Design review of a minibinder against a DUF1918 domain-containing protein

The starting design was a 71-residue, mostly helical minibinder that laid one short strand alongside a strand of its target, a DUF1918 domain-containing protein from Actinomycetes. All structures and binding effects described here were computed and would need confirming by experiment.

Target sequence: MKAQPGDWLVVHSHIEGRHDRRAEILATGPDGEPPFTVRWTDDEHEGLFFPGPDSQILTPAEQAAHARAEAELIDRVQATIGRTTTDR

Starting binder sequence: MRRRYVREIFRRMRESPYEFWSWIRRNVPGGAPPGSFEVRSERDLERAMDRHADWFDRVIEELERRYGRRQ

Predicted starting complex, target first:
């Protein structure tokens, strides 16, 4: 498993994605090797992270794609509430 | 006994994390831990060692071989 500073870490702490934990990778070892220095988005704490099979590395683009997908879902819910017709 | 190694492993992780990780990957079967863990304090490390006891026991066995001491 390899990463670069600026990549993102997702740790699947449960079978459900809503409880995933996300961190920004601040530093890596040589050649992008673990352990990673990370900053967790939920509490902004920094720590030294040793990845296992329950973790996943995302590029900045992949993280941005996840953020857009989440925003689209929110927009669809809001549009459904505020709309009376057109697409349905 | 694992507690005796908590401070030493914590120091290696803090002072030479990449060298320590590289050494683990080369010498400990499997290389990677069976689950992710974070180390912010010795207490965090103790918890990780309890969760992944078999893996950490292998790490400690290799450390003992390197130092040739106190089994």
């Amino acid at each position: 498993m390899k990463a670069q500073p600026g990549d993102w870490l997702v740790v699947h702490s449960h079978i459900e994605g809503r409880h995933d934990r996300r961190a920004e990778i601040l530093a890596t070892g040589p050649d992008g090797e673990p352990p990673f220095t990370v900053r967790w988005t939920d509490d902004e704490h920094e720590g030294l992270f040793f990845p296992g099979p329950d973790s996943q590395i995302l590029t900045p683009a992949e993280q941005a794609a996840h953020a857009r997908a989440e925003a689209e879902l929110i927009d669809r819910v809001q549009a459904t509430i505020g709309r009376t017709t057109t697409d349905r | 006994m694992r507690r005796r190694y908590v401070r030493e492993i914590f120091r290696r992780m803090r002072e030479s994390p990449y060298e320590f990780w590289s050494w683990i990957r080369r010498n400990v079967p499997g290389g990677a831990p069976p689950g992710s863990f974070e180390v912010r304090s010795e207490r965090d490390l103790e918890r990780a060692m309890d969760r992944h006891a078999d893996w950490f026991d292998r790490v400690i066995e290799e450390l003992e071989r390197r130092y040739g001491r106190r089994q």

Binder F37 and V39 formed backbone hydrogen bonds with target F50 and L48, respectively, and their side chains joined binder M13 and W21 around the F50 ring. Binder S36 hydrogen-bonded to target G52, D54 and S55, while binder E38 reached target R21 and W40. From the binder's second helix, P17, Y18 and W21 rested on the target stretch from G29 to P35.

A script chose the edits, all in the binder. Each mutant was built from and compared with the incumbent, the best design up to that point.

1. E61→R, E62→A and R70→S changed the fourth helix and the tail, at positions with no lasting target contact. Computed binding was about the same, and the starting design remained the incumbent. The new side chains also stayed clear of the target. A salt bridge appeared between binder R25 and target E33, without evident benefit.

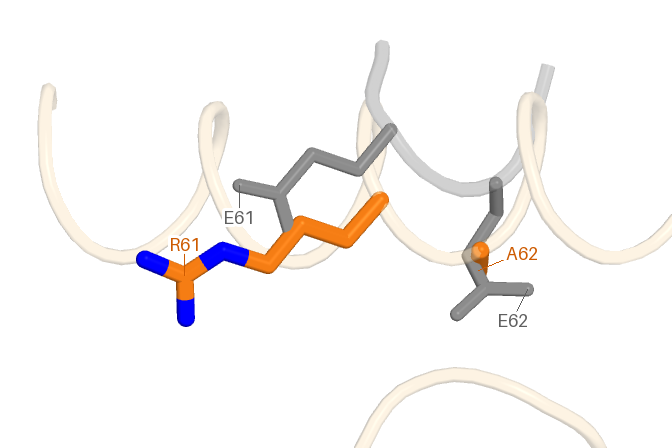
E61→R and E62→A, with old side chains gray and new ones orange; target residues, blue in close-ups, are too distant to be drawn here. The close-ups each come from a single predicted structure, whose polar contacts are dashed; some don't hold up in repeat predictions, and the text doesn't count them.

2. P33→A and P34→V replaced two binder loop prolines, the first grazing target F50 through P53 and the second only P53. This mutant scored below the incumbent. It could not be placed reliably on the target. Proline restricts the backbone, so the pair may have helped shape the loop leading into the binding strand.

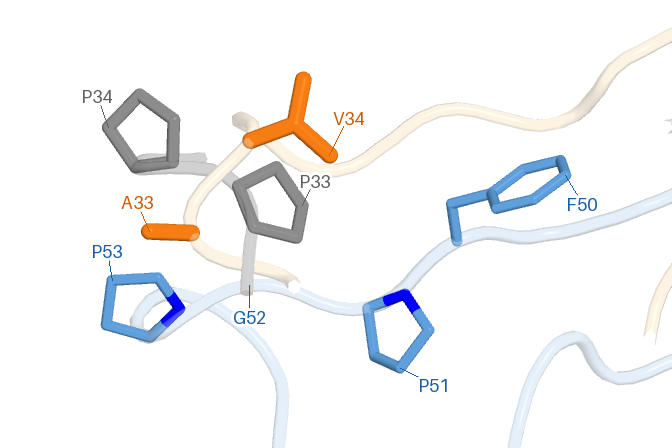
P33→A and P34→V laid onto the earlier design's pose, beside target F50, P51, G52 and P53.

3. M13→R and V39→M altered two side chains lying against target F50, while P33→Y enlarged a loop residue that skimmed it. Computed binding went down sharply. No dependable bound arrangement emerged. Burying a charged arginine beside the aromatic ring could have been costly, though crowding by either other edit was also possible.

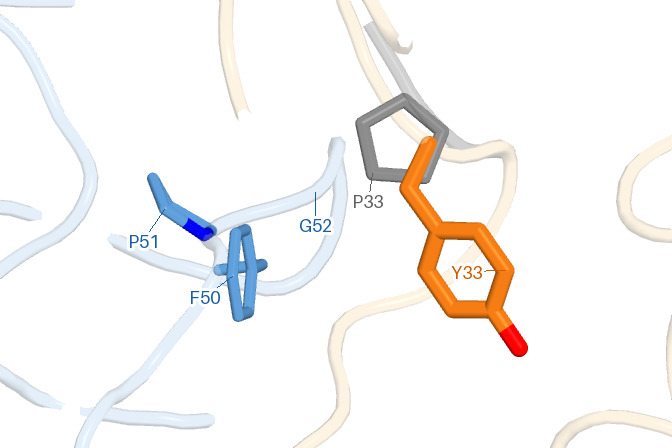
P33→Y near target F50, P51 and G52.

4. E38→N replaced a glutamate that formed a salt bridge with target R21 and a hydrogen bond with target W40, and R40→E reversed the charge of a residue resting on target G47. The pair was expected to enhance affinity, and both edits were carried forward. Binder N38 gave up the salt bridge but kept the bond and packing with target W40. Binder E40 hydrogen-bonded to target H45 and lay against E46, although it approached the like charge of target D43. Binder S36 lost its bond to target G52. The H45 bond may have outweighed these costs, but neither edit was tested alone.

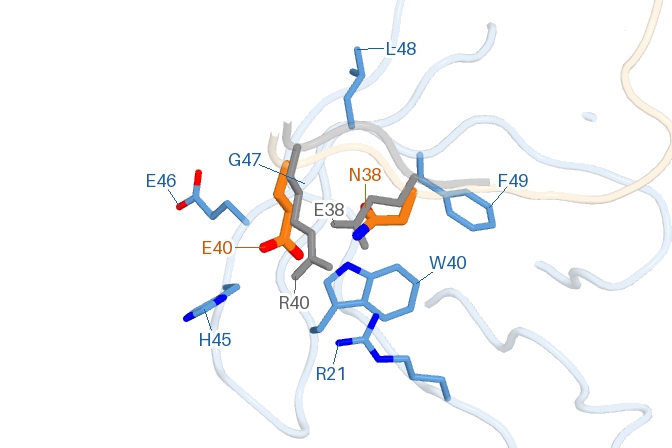
E38→N and R40→E with target R21, W40 and H45 through F49.

5. Y18→W enlarged a ring then touching target P30 and E33, P34→D replaced a proline grazing target P53, and V39→I extended the residue paired with target L48. The mutant scored about level with the incumbent and was set aside. Binder W18 lay on target G29 and P30, binder D34 stayed peripheral, and binder I39 added contact with target F50. The effects may have been small or may have cancelled.

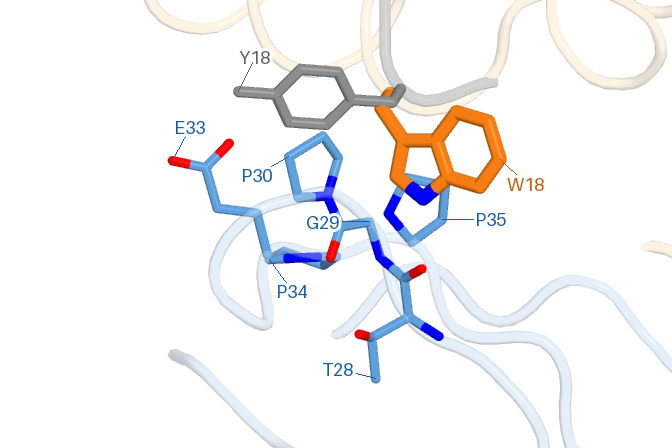
Y18→W beside target T28, G29, P30, E33, P34 and P35.

6. S36→G and E40→V removed polar side chains from both ends of the binder strand, where serine bonded to target D54 and glutamate to target H45. Together they were expected to reduce affinity greatly. Both replacements made only glancing contacts, and those hydrogen bonds vanished, as did the serine's packing against target F49 and P51. The strand had probably lost its end anchors, though the cost of each could not be separated.

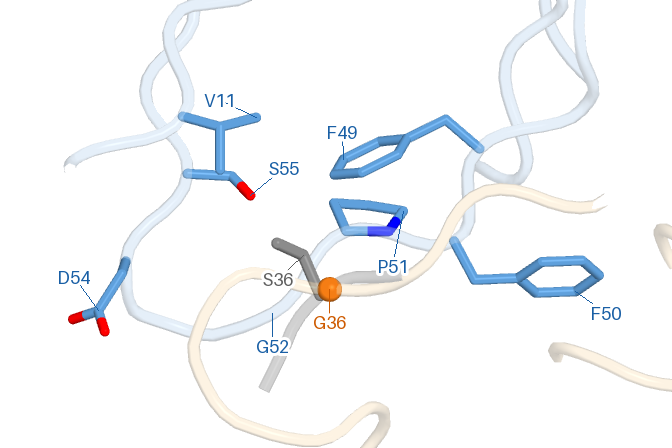
S36→G with target V11, F49 through G52, D54 and S55.

7. M13→W and P17→L put larger hydrophobic groups where methionine met target F50 and proline met target P35 and L48. Computed binding went down. Binder L17 kept the proline's partners, but binder W13 settled on target L48 in place of F50. Binder Y18 also left target E33, while binder S36 regained its bond to target G52. Poorer coverage of F50 was one plausible cause.

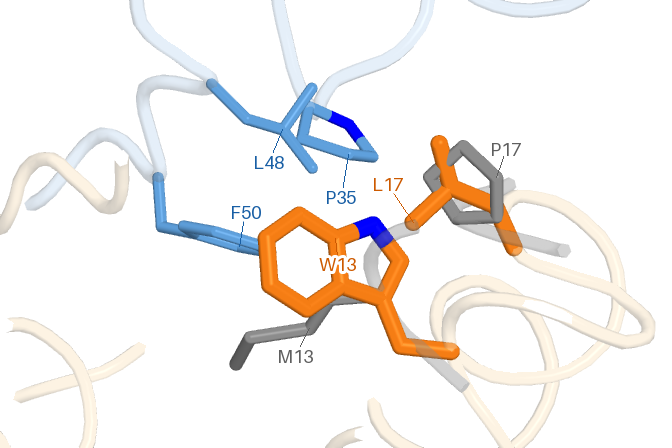
P17→L and M13→W with target P35, L48 and F50.

8. Y18→D, S36→N and F37→L changed the ring on target P30 and E33, the serine bonded to target D54, and the phenylalanine against target F50. The result scored far below the incumbent. Its position on the target was uncertain, so no new contacts could be assigned. Removing two aromatic surfaces while enlarging a small polar anchor probably disturbed too much of the interface.

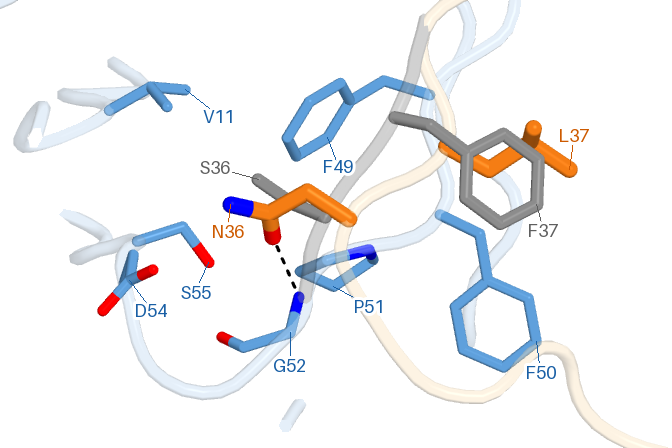
S36→N and F37→L among target V11, F49 through G52, D54 and S55.

9. V39→I returned at the strand position paired with target L48, this time with R70→L in the tail, which had no steady partner. Computed binding went up, and the mutant became the incumbent. Binder I39 kept the backbone bond and reached target F50, while binder Y18 moved off target E33. Isoleucine suits a strand and offers one more carbon for packing, making it the likelier contributor. It was not isolated, however, and had brought no net gain alongside the other edits of mutant 5.

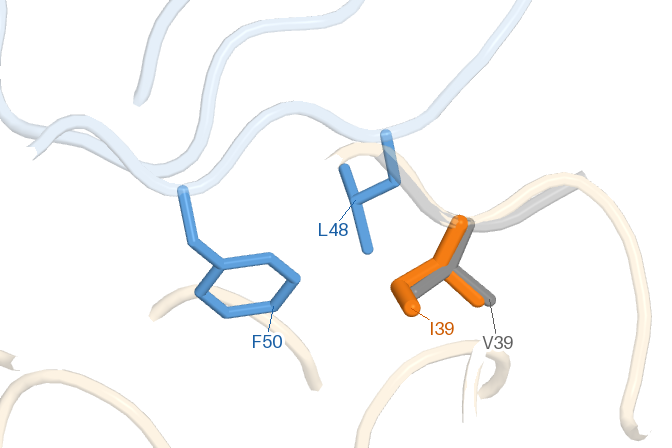
V39→I beside target L48 and F50.

10. R25→F and R51→L replaced helical arginines with no persistent target contact, and G35→Q added a side chain where the binder loop skirted target F50 and G52 through D54. A large drop in computed binding followed. Binder F25 gained packing against target P34, P35 and F50, whereas binder Q35 made only light contacts. Binder W21 lost target P34, and binder Y18 shifted from target P30 to A27 and T37. The new ring may have displaced its neighbors, or the loop may have needed glycine's flexibility.

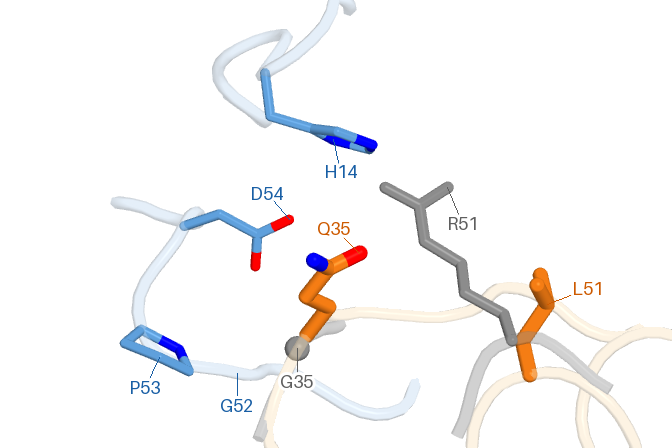
G35→Q and R51→L, with target H14, G52, P53 and D54.

11. Y18→F removed the hydroxyl from a tyrosine now bonded to the backbone of target T28. It came with F37→L at target F50 and N38→M at the hydrogen bond to target W40. These edits were expected to reduce affinity substantially. Binder F18 lay on target P30 and E33, and binder M38 on target V11, W40 and F49, both without hydrogen bonds. Binder L37 kept its contacts with target F50, but binder I39 lost that packing. The added hydrophobic contacts apparently could not make up for these losses.

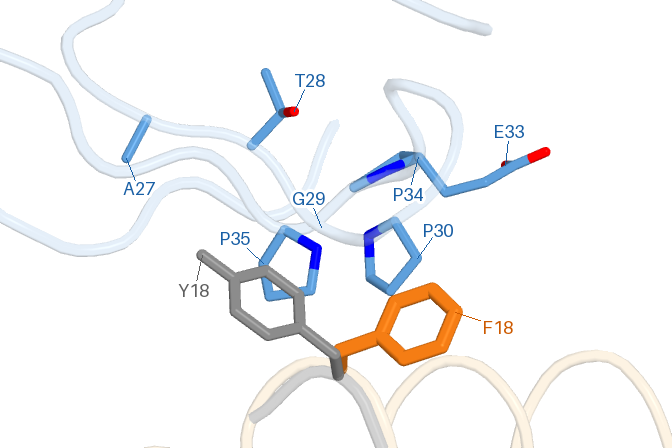
Y18→F with target A27 through P30 and E33 through P35.

12. P17→G removed a ring resting on target P35 and L48, and E62→A trimmed a residue outside the interface. Computed binding hardly moved, so the incumbent stayed. Binder G17 only brushed target P35, and binder W21 lost its packing there, suggesting that these contacts contributed little.

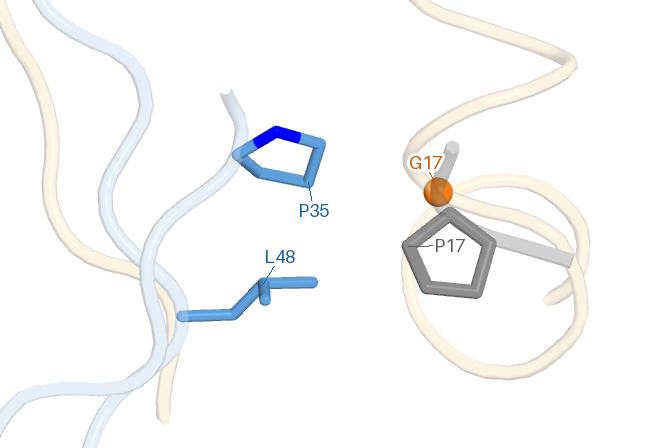
P17→G near target P35 and L48.

13. G35→A added a methyl group beside target G52 through D54, while F37→L and I39→F altered the two strand residues touching target F50. This combination scored well below the incumbent. Binder A35 made light contacts and binder L37 held on to F50, but binder F39 had no stable contact, losing even the backbone bond to target L48. Binder E40 lost target H45 and E46 too, although binder S36 regained target G52. A ring at binder position 39 may have pried that end of the strand away.

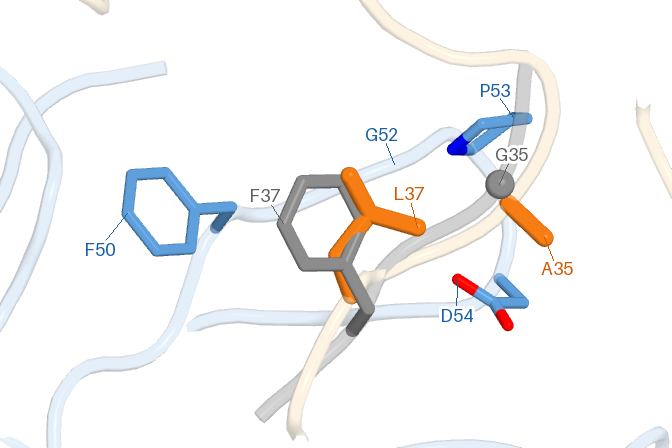
F37→L and G35→A with target F50, G52, P53 and D54.

14. R14→T and A32→E made the binder more negative at two positions lacking steady target partners. Predicted affinity was essentially unchanged, and the mutant was not kept. Binder T14 stayed clear, binder E32 grazed target M1, and binder Y18 traded target G29 for E33. Both edited sites seemed peripheral.

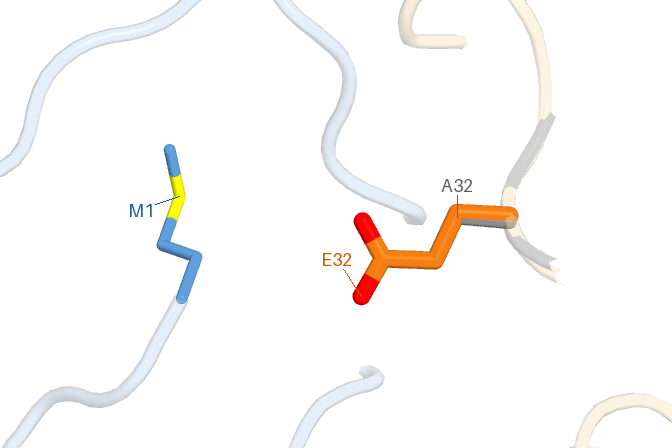
A32→E near target M1.

15. Y18→M, N38→I and I39→M replaced the residues hydrogen-bonded to target T28, W40 and L48, respectively. Computed binding went down steeply. The model found no trustworthy placement for the binder. The loss of two polar side-chain groups, an aromatic ring and the branched shape at binder position 39 could each have contributed.

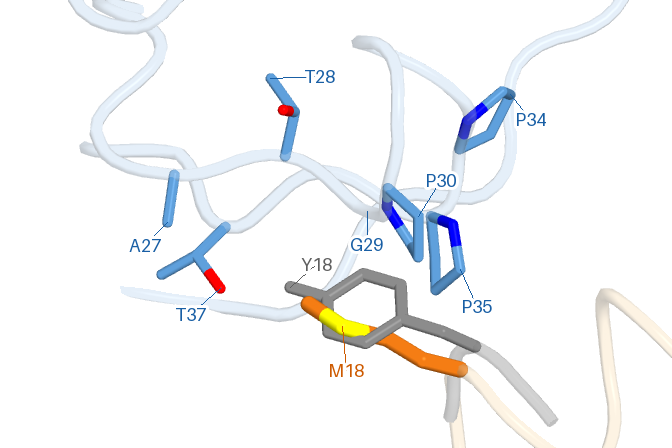
Y18→M with target A27 through P30, P34, P35 and T37.

16. Y18→H shrank the ring spread over target T28 through P30, P34 and P35, and F37→G deleted a side chain lying on target F50. The mutant scored far below the incumbent. Its binding geometry was unresolved. Glycine favors strands poorly and would leave a gap beside F50, a likely explanation, though the histidine may have shared the cost.

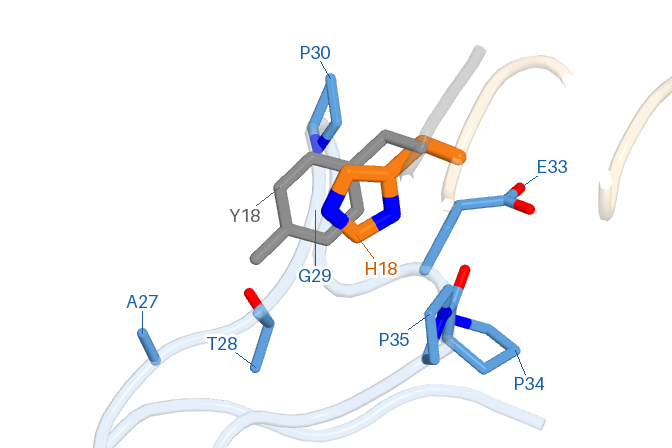
Y18→H with target A27 through P30 and E33 through P35.

17. P17→G and A32→E reappeared together with W21→M. The proline had touched target P35 and L48, the alanine nothing consistently, and the tryptophan target P34, P35 and F50. This set was expected to enhance affinity, and all three edits entered the incumbent. Binder M21 kept only target F50, binder G17 skimmed target P35, and binder E32 had no steady partner. Binder Y18 exchanged target G29 for E33. Since the other two edits had appeared in neutral mutants, W21→M was the likeliest cause, though it was never tested alone. A flexible methionine may have fitted F50 better, but the contacts themselves did not explain the gain.

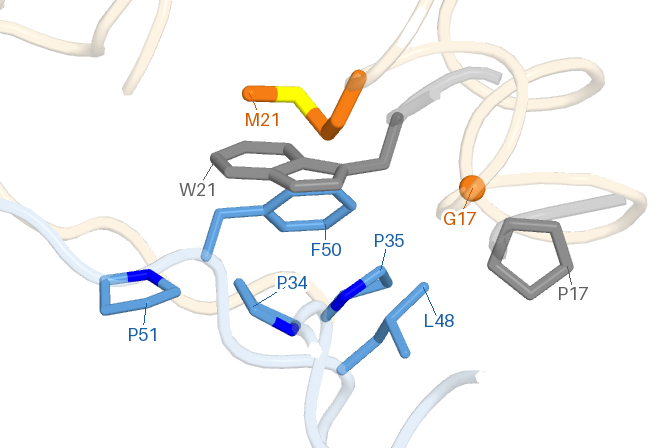
W21→M and P17→G with target P34, P35, L48, F50 and P51.

18. R14→H changed a residue grazing target L48, F37→Y added a hydroxyl to the ring against target F50, and E40→D shortened the side chain bonded to target H45. Computed binding went down markedly, and the edits were dropped. No reliable complex was predicted. The hydroxyl may have been buried without a partner, or aspartate may have fallen short of H45.

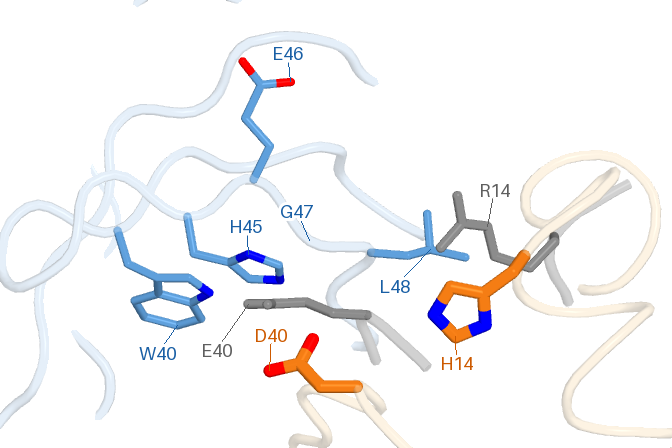
E40→D and R14→H with target W40 and H45 through L48.

The best design overall was mutant 17, which carried P17→G, W21→M, A32→E, E38→N, V39→I, R40→E and R70→L. It scored far above the starting design, and its interface was predicted with confidence.

Final binder sequence: MRRRYVREIFRRMRESGYEFMSWIRRNVPGGEPPGSFNIESERDLERAMDRHADWFDRVIEELERRYGRLQ

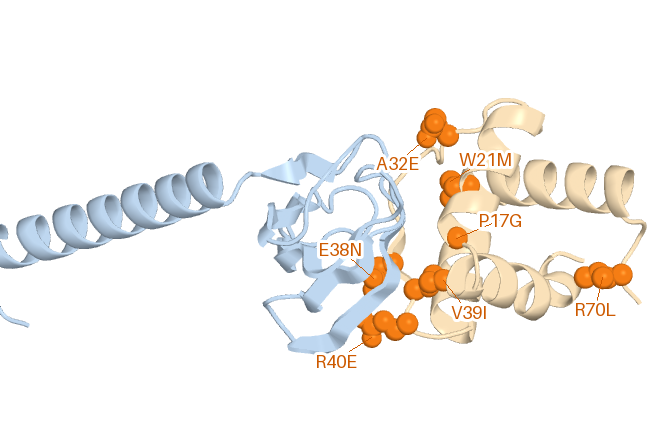
The whole final complex, with the target pale blue, the binder pale orange and side chains that differ from the start as orange spheres.

For this target, the predictions favored a binder strand paired with the backbone of target L48 and F50, with hydrophobic side chains gathered around the F50 ring. The preferred binder set was phenylalanine at 37, isoleucine at 39 and methionine at 13 and 21. Polar residues secured the strand: binder S36 bonded to target D54, binder N38 to target W40, and binder E40 to target H45. Binder Y18 covered target P30 and E33, and tryptophan was tolerated in its place in one combination.

The predictions disfavored every mutant that replaced binder F37, even with leucine or tyrosine. They also argued against arginine or tryptophan at binder position 13, methionine or phenylalanine at 39, hydrophobic residues at 38 or 40, and replacing binder P33, G35 or S36. Each of those edits came with others, so the individual cautions are inferences. Overall, the predictions favored a close hydrophobic fit around target F50, flanked by hydrogen bonds, over added bulk.